A binder for the bacterial glutathione-dependent formaldehyde-activating enzyme faced a mixed surface at this site: short strands bearing hydrophobic side chains, bordered by loops rich in polar groups. It had to cover the former without stripping water from the latter and offering nothing in return. All structures and binding effects here were computed rather than measured, and they may be mistaken.

The target sequence: MKHYNCPYCHAYLNAAGYIALGVKKPHGNSGVILLSEEIGDYTTKINPKLDIHEGELTHFHCPSCTESLHLPSDERLVRILKTDSNGVEHTVIFSAINGERSTYLISDERQLTFGEHALKFMDPEWYLKL

The starting binder, a 94-residue helical miniprotein: NEKEEKLRELKERLLELLEEFIEALENGDLDDFVDYANRVFLEFIKVQAIAGESEEYEELAAEFIDILVSDDEDDVEKFIEILRKIRKYIESLL

A model of the two together, with the target as the first chain:
């Protein structure tokens, strides 16, 4: 049982086995991206006509409150919350760049890193500015 | 209460949007298919944020995902059927 929430309004982001997030296209239209609930699984679903290219910085927002989910300190990174079955809350940070496989799972006690591109964002400055 | 008022407002917006989308599909107007699918889904997932989890919501969300990710115009009748189920569910709220 994995629970993902918006860090601002705490809306539940899970939908039918996915994490549902809003995305914006360069032309101002909103769309939806579905991410895997499994950390380290980078399977995504999105309508192909939204035409988001590999390497493109994608703009993520909460589907409920519409707040931007990007880190103020580094717009290449997106933040959401995850609560495990023990009630422990983690901050989940992942790359907003389409095709990049980088995930950081952060709690008060530890940080875990996933994905083959994880070294790209191992700069401690973004972490210290959370 | 404040939660019921938000849900009532969401219900009104979503029903209007669903009616527009269904009518477009019934008329064979697919020009705005992707836009409608995304707009409807974004409003629909707000139902869970306000009303909480339910099995009925999860089943309908799963069916809507087929519409949401579709670039295929061949199954318009199937899409209308799914949207009508969702409309009925939304009508039943409150």
């Amino acid at each position: 049982m994995k629970h993902y929430n918006c860090p601002y309004c705490h809306a539940y982001l899970n939908a039918a086995g996915y994490i549902a997030l809003g995305v914006k296209k360069p032309h101002g239209n909103s769309g939806v991206i579905l991410l895997s609930e499994e950390i380290g699984d980078y399977t995504t679903k999105i309508n192909p006509k939204l035409d988001i290219h590999e390497g493109e910085l994608t703009h993520f927002h909460c589907p409920s409150c519409t707040e931007s989910l990007h880190l103020p300190s580094d717009e290449r990174l997106v933040r959401i919350l995850k609560t495990d079955s023990n009630g422990v809350e983690h901050t989940v940070i992942f790359s907003a760049i389409n095709g990049e496989r980088s995930t950081y799972l952060i709690s008060d006690e530890r940080q875990l890193t996933f994905g083959e591109h994880a070294l790209k964002f191992m700069d401690p400055e973004w972490y210290l500015k959370l | 209460n404040e939660k019921e008022e938000k849900l009532r407002e969401l219900k009104e917006r979503l029903l209007e949007l669903l009616e527009e989308f269904i009518e477009a599909l019934e008329n064979g107007d697919l020009d705005d298919f992707v836009d409608y699918a995304n707009r409807v889904f974004l409003e629909f997932i707000k139902v869970q944020a306000i009303a909480g989890e339910s099995e009925e919501y999860e089943e309908l969300a799963a069916e809507f995902i087929d519409i949401l990710v579709s670039d295929d115009e061949d199954d318009v009748e199937k899409f209308i059927e799914i949207l009508r189920k969702i409309r009925k569910y939304i009508e039943s709220l409150l």

Each design was built on and compared with the reference, the best binder up to that point, initially the starting sequence.

The first design made the substitution V34N in the binder's helix 2, where valine rested against target N47 and K49. Were the binder to take it on, the predicted result would be a loss of binding. Asparagine kept both neighbors and hydrogen-bonded to N47, but that bond perhaps failed to repay the cost of desolvating an amide. Valine stayed.

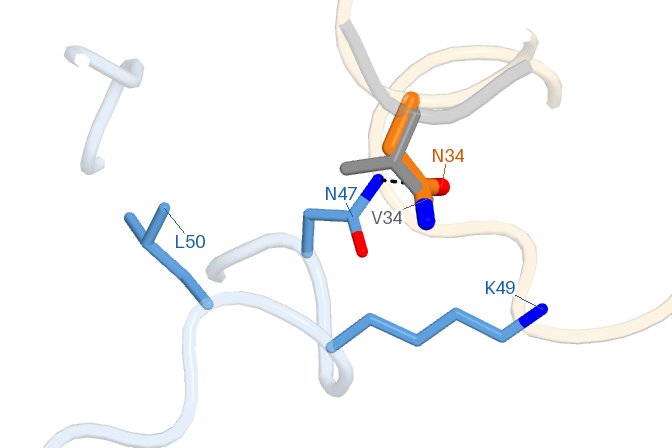
V34N beside target N47, K49 and L50, with the old side chain gray, the new one orange and target residues blue. The close-ups each come from a single predicted structure, whose polar contacts are dashed; the text goes by what most predictions agree on, which may be fewer bonds.

K46Q+V69F changed a helix 2 lysine touching target S64 and a helix 3 valine touching target K45 and I46. The pair on the target: probable impairment. Q46 let go of S64, while F69 reached further, to target V32, L34 and N47. Binder L68 lost its contacts with V32 and L34, and binder N38 its hydrogen bond. The ring may have crowded its neighbors, though either substitution could have been responsible. Neither was kept.

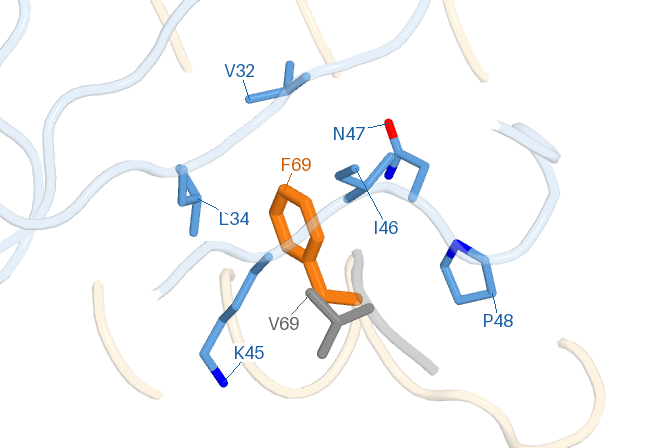
V69F with target V32, L34 and K45 through P48.

R39I+L68Y altered a helix 2 arginine with no lasting target contact and a helix 3 leucine that lay against target V32 and L34 and hydrogen-bonded to N47 through its backbone. Upon this change, the complex was predicted to form more readily. Y68 kept that bond, lay against V32 and N47, and added a hydrogen bond to the V32 backbone, while binder N38 moved its own bond from there to the target S30 backbone. Tyrosine plausibly suited a strand that offered both nonpolar surface and a backbone partner. I39 made no contact, but its share was not isolated. This became the reference.

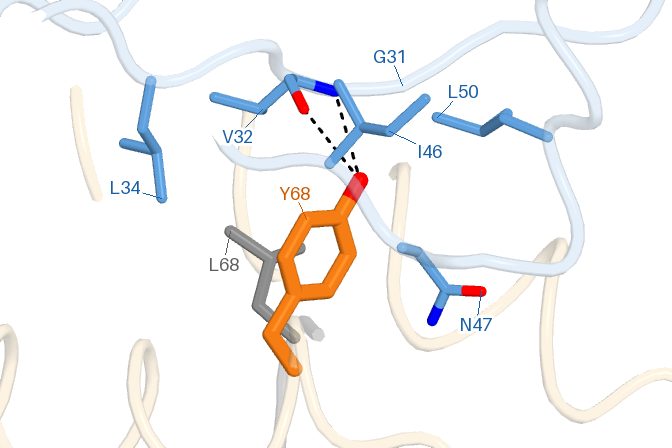
L68Y with target G31, V32, L34 and N47.

A37E+N38D placed two acids in helix 2. A37 had made no contact, and N38 had touched target S30 and G31, bonding to the S30 backbone. With both adopted, the expected result was an improvement in binding. E37 hydrogen-bonded to target N47, and D38 formed a salt bridge with target K25 while staying against S30 and G31. Each carboxylate found a partner, which probably outweighed the loss of binder Y68's backbone bond to N47. Both were carried forward.

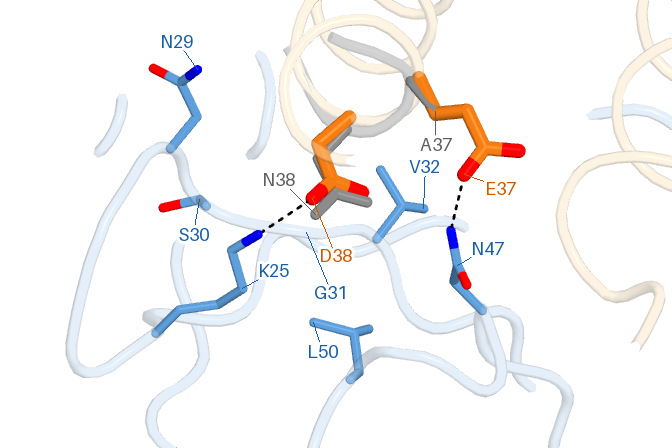
A37E+N38D with target K25, S30, G31 and N47.

I65W enlarged a helix 3 residue nestled against target Y18 and L34. The forecast on the target: probable severe impairment. Tryptophan kept L34 but exchanged Y18 for K45 and I46, while binder F41 lost target L34 and binder I45 lost target A20. The indole was apparently too bulky for this patch, and isoleucine remained.

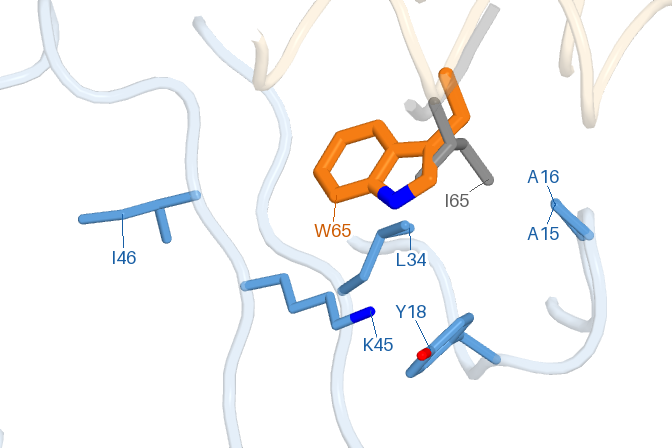
I65W with target Y18, L34, K45 and I46.

D71G removed a binder loop side chain that leaned on target P48. Upon this substitution, the modelled complex formed about as readily. Glycine only grazed P48, and binder I65 picked up target A15. The proline contact seemed to be worth little, and the reference stood.

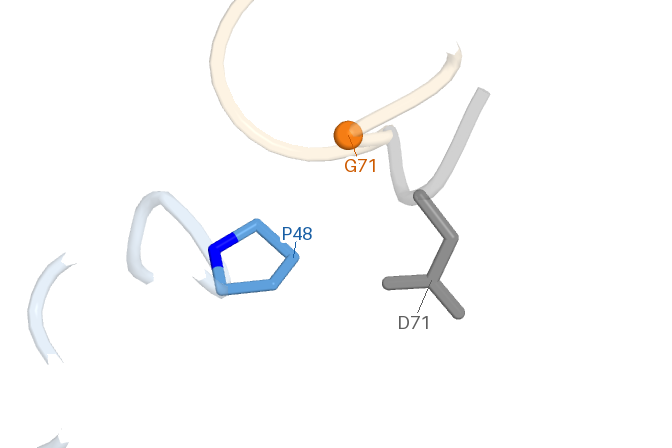
D71G next to target P48.

D38Q+Y68F changed the binder's partners for target K25 and the V32 backbone. Were the binder to accept both, the predicted result would be a large loss of binding. The salt bridge vanished, and F68, lacking a hydroxyl, lay against target L34 and N47 without the bond to V32. Q38 bonded to that backbone instead, evidently without compensating. Both losses may have mattered, and the pair was discarded.

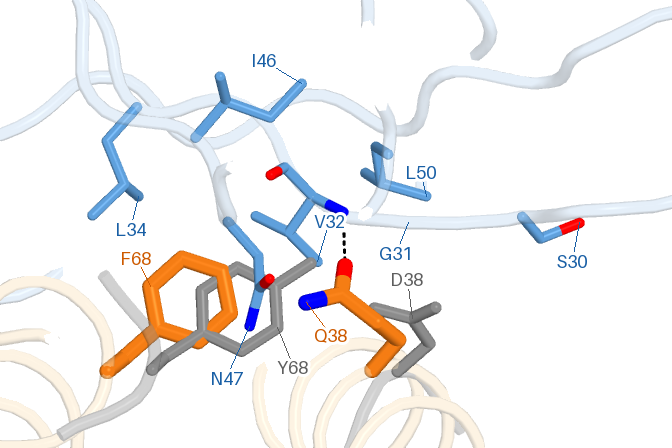
D38Q+Y68F with target S30, G31, V32, L34 and N47.

D75Q neutralized a helix 4 aspartate that had no persistent target contact. Its computed effect on the target: probable improvement. Glutamine hydrogen-bonded to target K49, which also gained a salt bridge with binder E37 and a contact with binder F33. Binder Y68 recovered its backbone bond to N47. The longer, neutral side chain may have positioned the lysine for its other partners, so a nearby acid need not be a lysine's best match. This design became the reference.

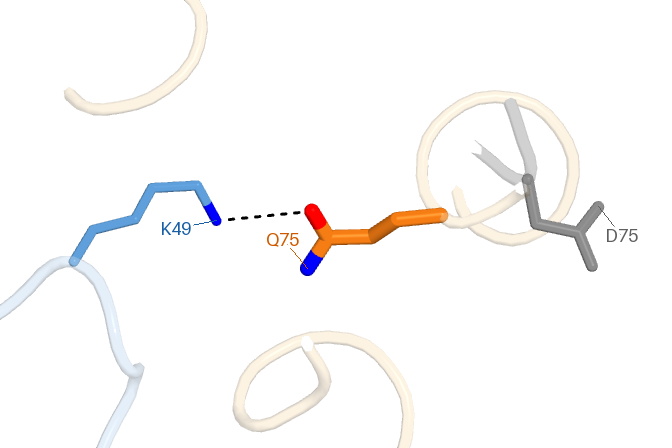
D75Q beside target K49.

D32N+L42I combined a binder loop residue that did not engage the target with a helix 2 leucine covering target S30, V32 and P63. Upon these substitutions, the complex was expected to form as readily. N32 remained unengaged, and I42 lost S30 but held V32 and P63, suggesting that those hydrophobic contacts were the ones that counted. The reference was unchanged.

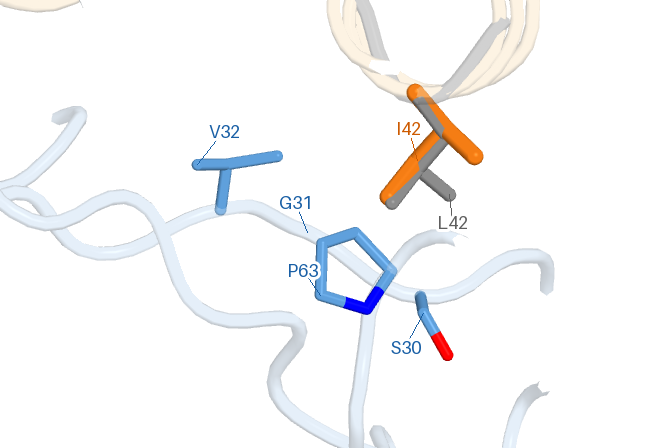
L42I with target S30, G31, V32 and P63.

F33M+I80L replaced the helix 2 ring against target K49 and a helix 4 residue with no target contact. Taking them on gave essentially no change in predicted binding. Neither new side chain held the target, and binder Y68's backbone bond to N47 lapsed, so that bond and the ring contact both looked dispensable. The pair was not retained.

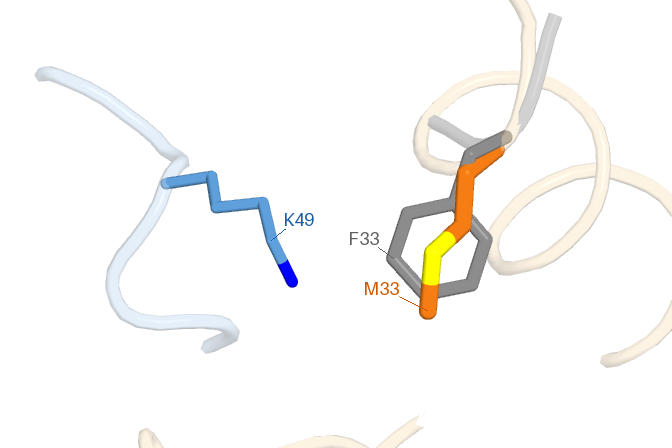
F33M near target K49.

A24S added a hydroxyl in the binder's helix 1, away from the interface. On the target: a probable wash. Serine made no contact either, which likely explained the indifference, and it was not adopted.

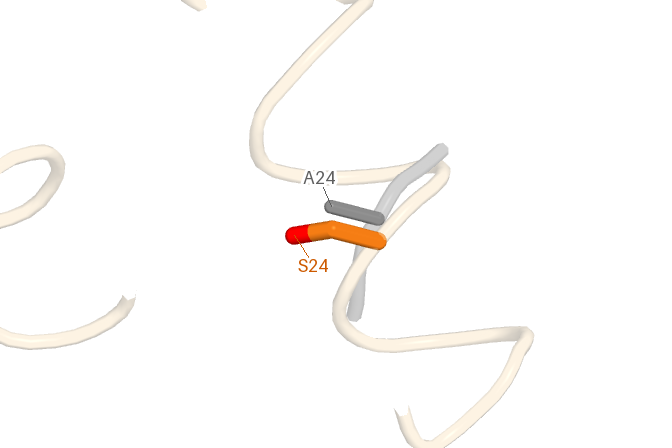
A24S, with no target residue near enough to draw.

D38E lengthened the binder acid that paired with target K25 and touched S30 and G31. Upon this substitution, the modelled complex formed less readily. Glutamate hydrogen-bonded to S30 and the G31 backbone but lost the salt bridge, and binder I45 came away from target V32 and P63. With charge unchanged, the extra methylene seemed to misplace the carboxylate and disturb nearby packing. Aspartate stayed.

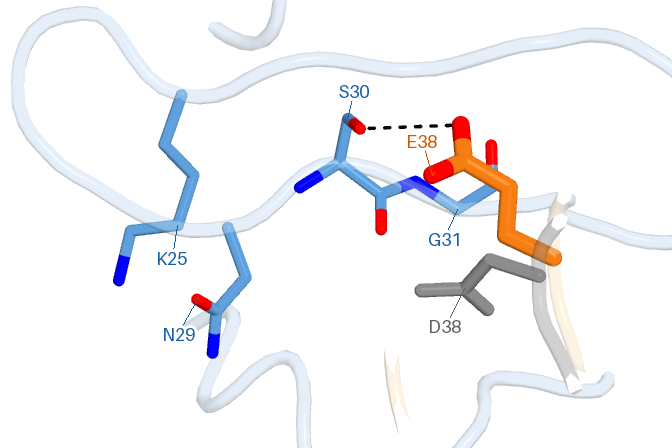
D38E with target K25, N29, S30 and G31.

A62R put a long cation in helix 3, where alanine only brushed target A16. Were the binder to carry it, the expected result would be no real change in binding. Arginine likewise just skimmed A16, and binder E58 traded its bond to that residue's backbone for simple contact. The new charge apparently found no partner, and the reference held.

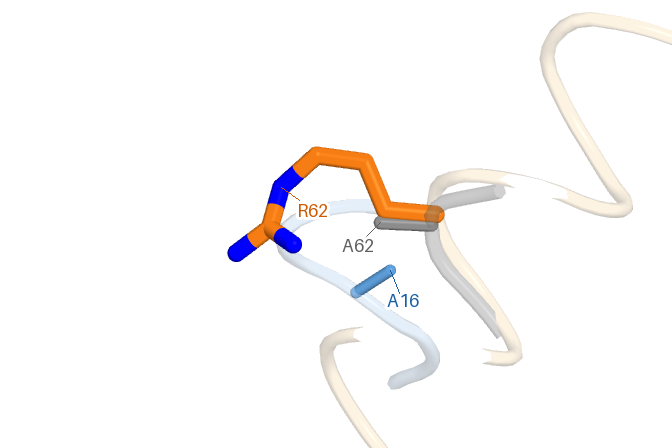
A62R near target A16.

A24S+A62R then combined the remote binder position with the one bordering target A16. Together on the target: again a probable wash. S24 made no contact and R62 scarcely any, so the two seemed no more useful jointly than apart. Both alanines remained.

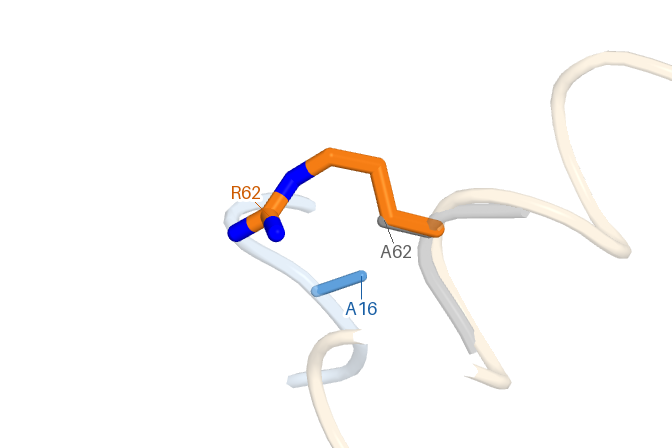
A62R, from the double substitution, near target A16.

F41M+E53L changed a helix 2 ring spanning target V32 and L34, and a binder loop glutamate that by now only grazed target M1, H3 and Y12. Upon this change, the complex was predicted to form less readily. M41 kept V32 but not L34, L53 hardly reached M1, and binder Y68 lost its backbone bond to N47. Thinner coverage of the hydrophobic strand was a plausible, though not isolated, cause. The pair was dropped.

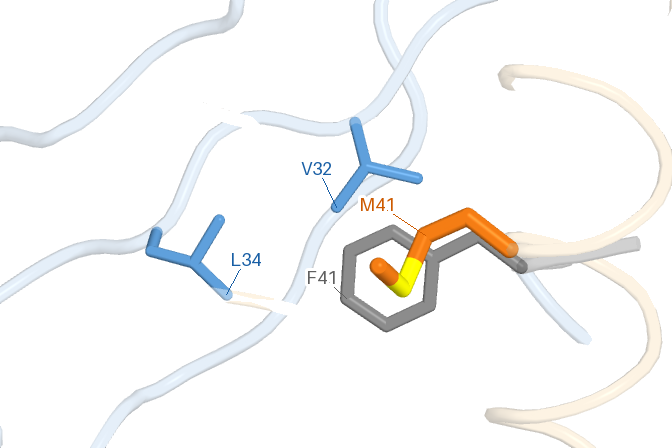
F41M with target V32 and L34.

D35A+E53T altered the same loop glutamate and a helix 2 aspartate whose backbone hydrogen-bonded to target N29. Adopting both brought no appreciable change in computed binding. A35 retained only a faint contact with N29, and T53 had none with the target. Both positions seemed peripheral, which also pointed toward F41M in the previous design. The reference stood.

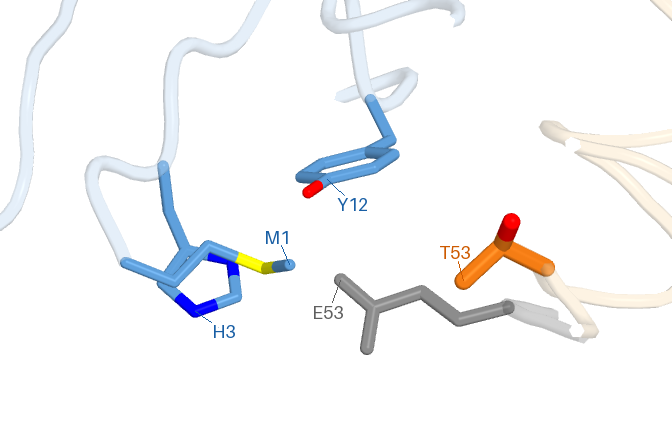
E53T with target M1, H3 and Y12.

D35E extended that binder aspartate beside target N29. On the target: a probable wash. Glutamate touched target G28 and hydrogen-bonded to both the backbone and side chain of N29. Such bonds at the rim may merely have replaced bonds to water, and the substitution was not kept.

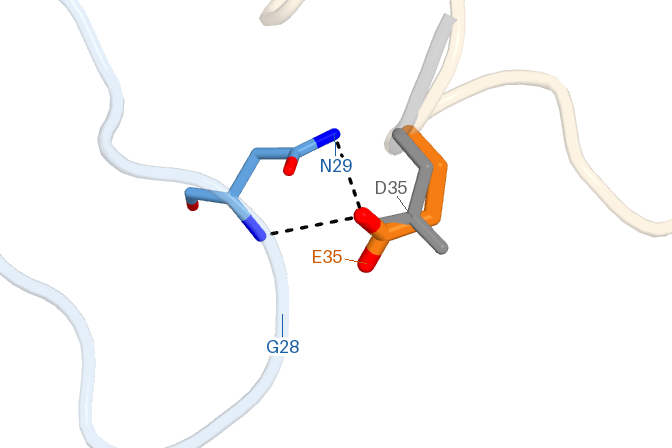
D35E with target G28 and N29.

D35P+L42D changed the same N29 neighbor and the binder leucine over target S30, V32 and P63. Upon these substitutions, the modelled complex formed far less readily. P35 lost contact, D42 hardly met V32 and P63, and the binder lost both D38's salt bridge to K25 and Y68's backbone bond to N47. Proline could have distorted helix 2, and a carboxylate was a poor match for a nonpolar patch. Either might explain the result, and both were rejected.

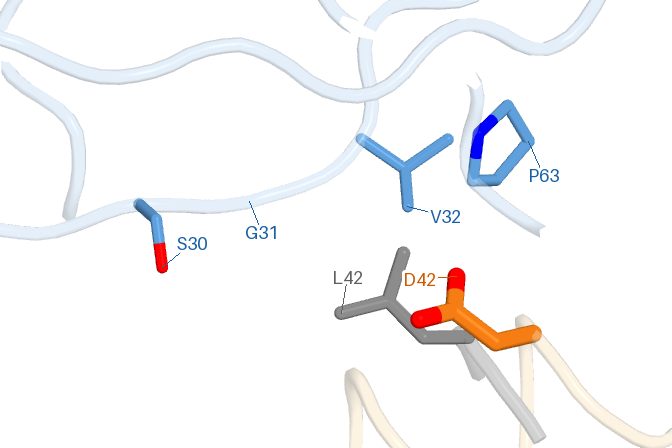
L42D with target S30, G31, V32 and P63.

The best design overall carried A37E+N38D+R39I+L68Y+D75Q. It was predicted to bind far better than the start, with a confidently modelled interface.

Its sequence: NEKEEKLRELKERLLELLEEFIEALENGDLDDFVDYEDIVFLEFIKVQAIAGESEEYEELAAEFIDIYVSDDEDQVEKFIEILRKIRKYIESLL

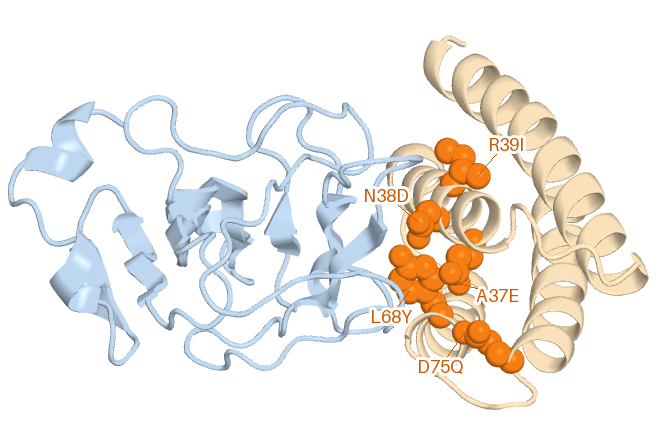
The final complex, with the target pale blue, the binder pale orange and side chains that differ from the start as orange spheres.

The predictions favored a well-fitted hydrophobic center: binder F41 across target V32 and L34, I65 against Y18 and L34, and leucine or isoleucine at 42, alongside I45, over V32 and P63. Small valines suited binder positions 34 and 69. Around this center, they favored polar groups with the right reach: Y68 for the target V32 backbone, a short acid at 38 for target K25, and E37 with a neutral Q75 for target N47 and K49. Binder positions 24, 62 and 71 appeared tolerant, as did 35 apart from possibly proline. The predictions argued against tryptophan at 65, asparagine at 34 and longer side chains at 38, and, less conclusively, against a ring at 69, methionine at 41, charge at 42 and loss of the hydroxyl at 68.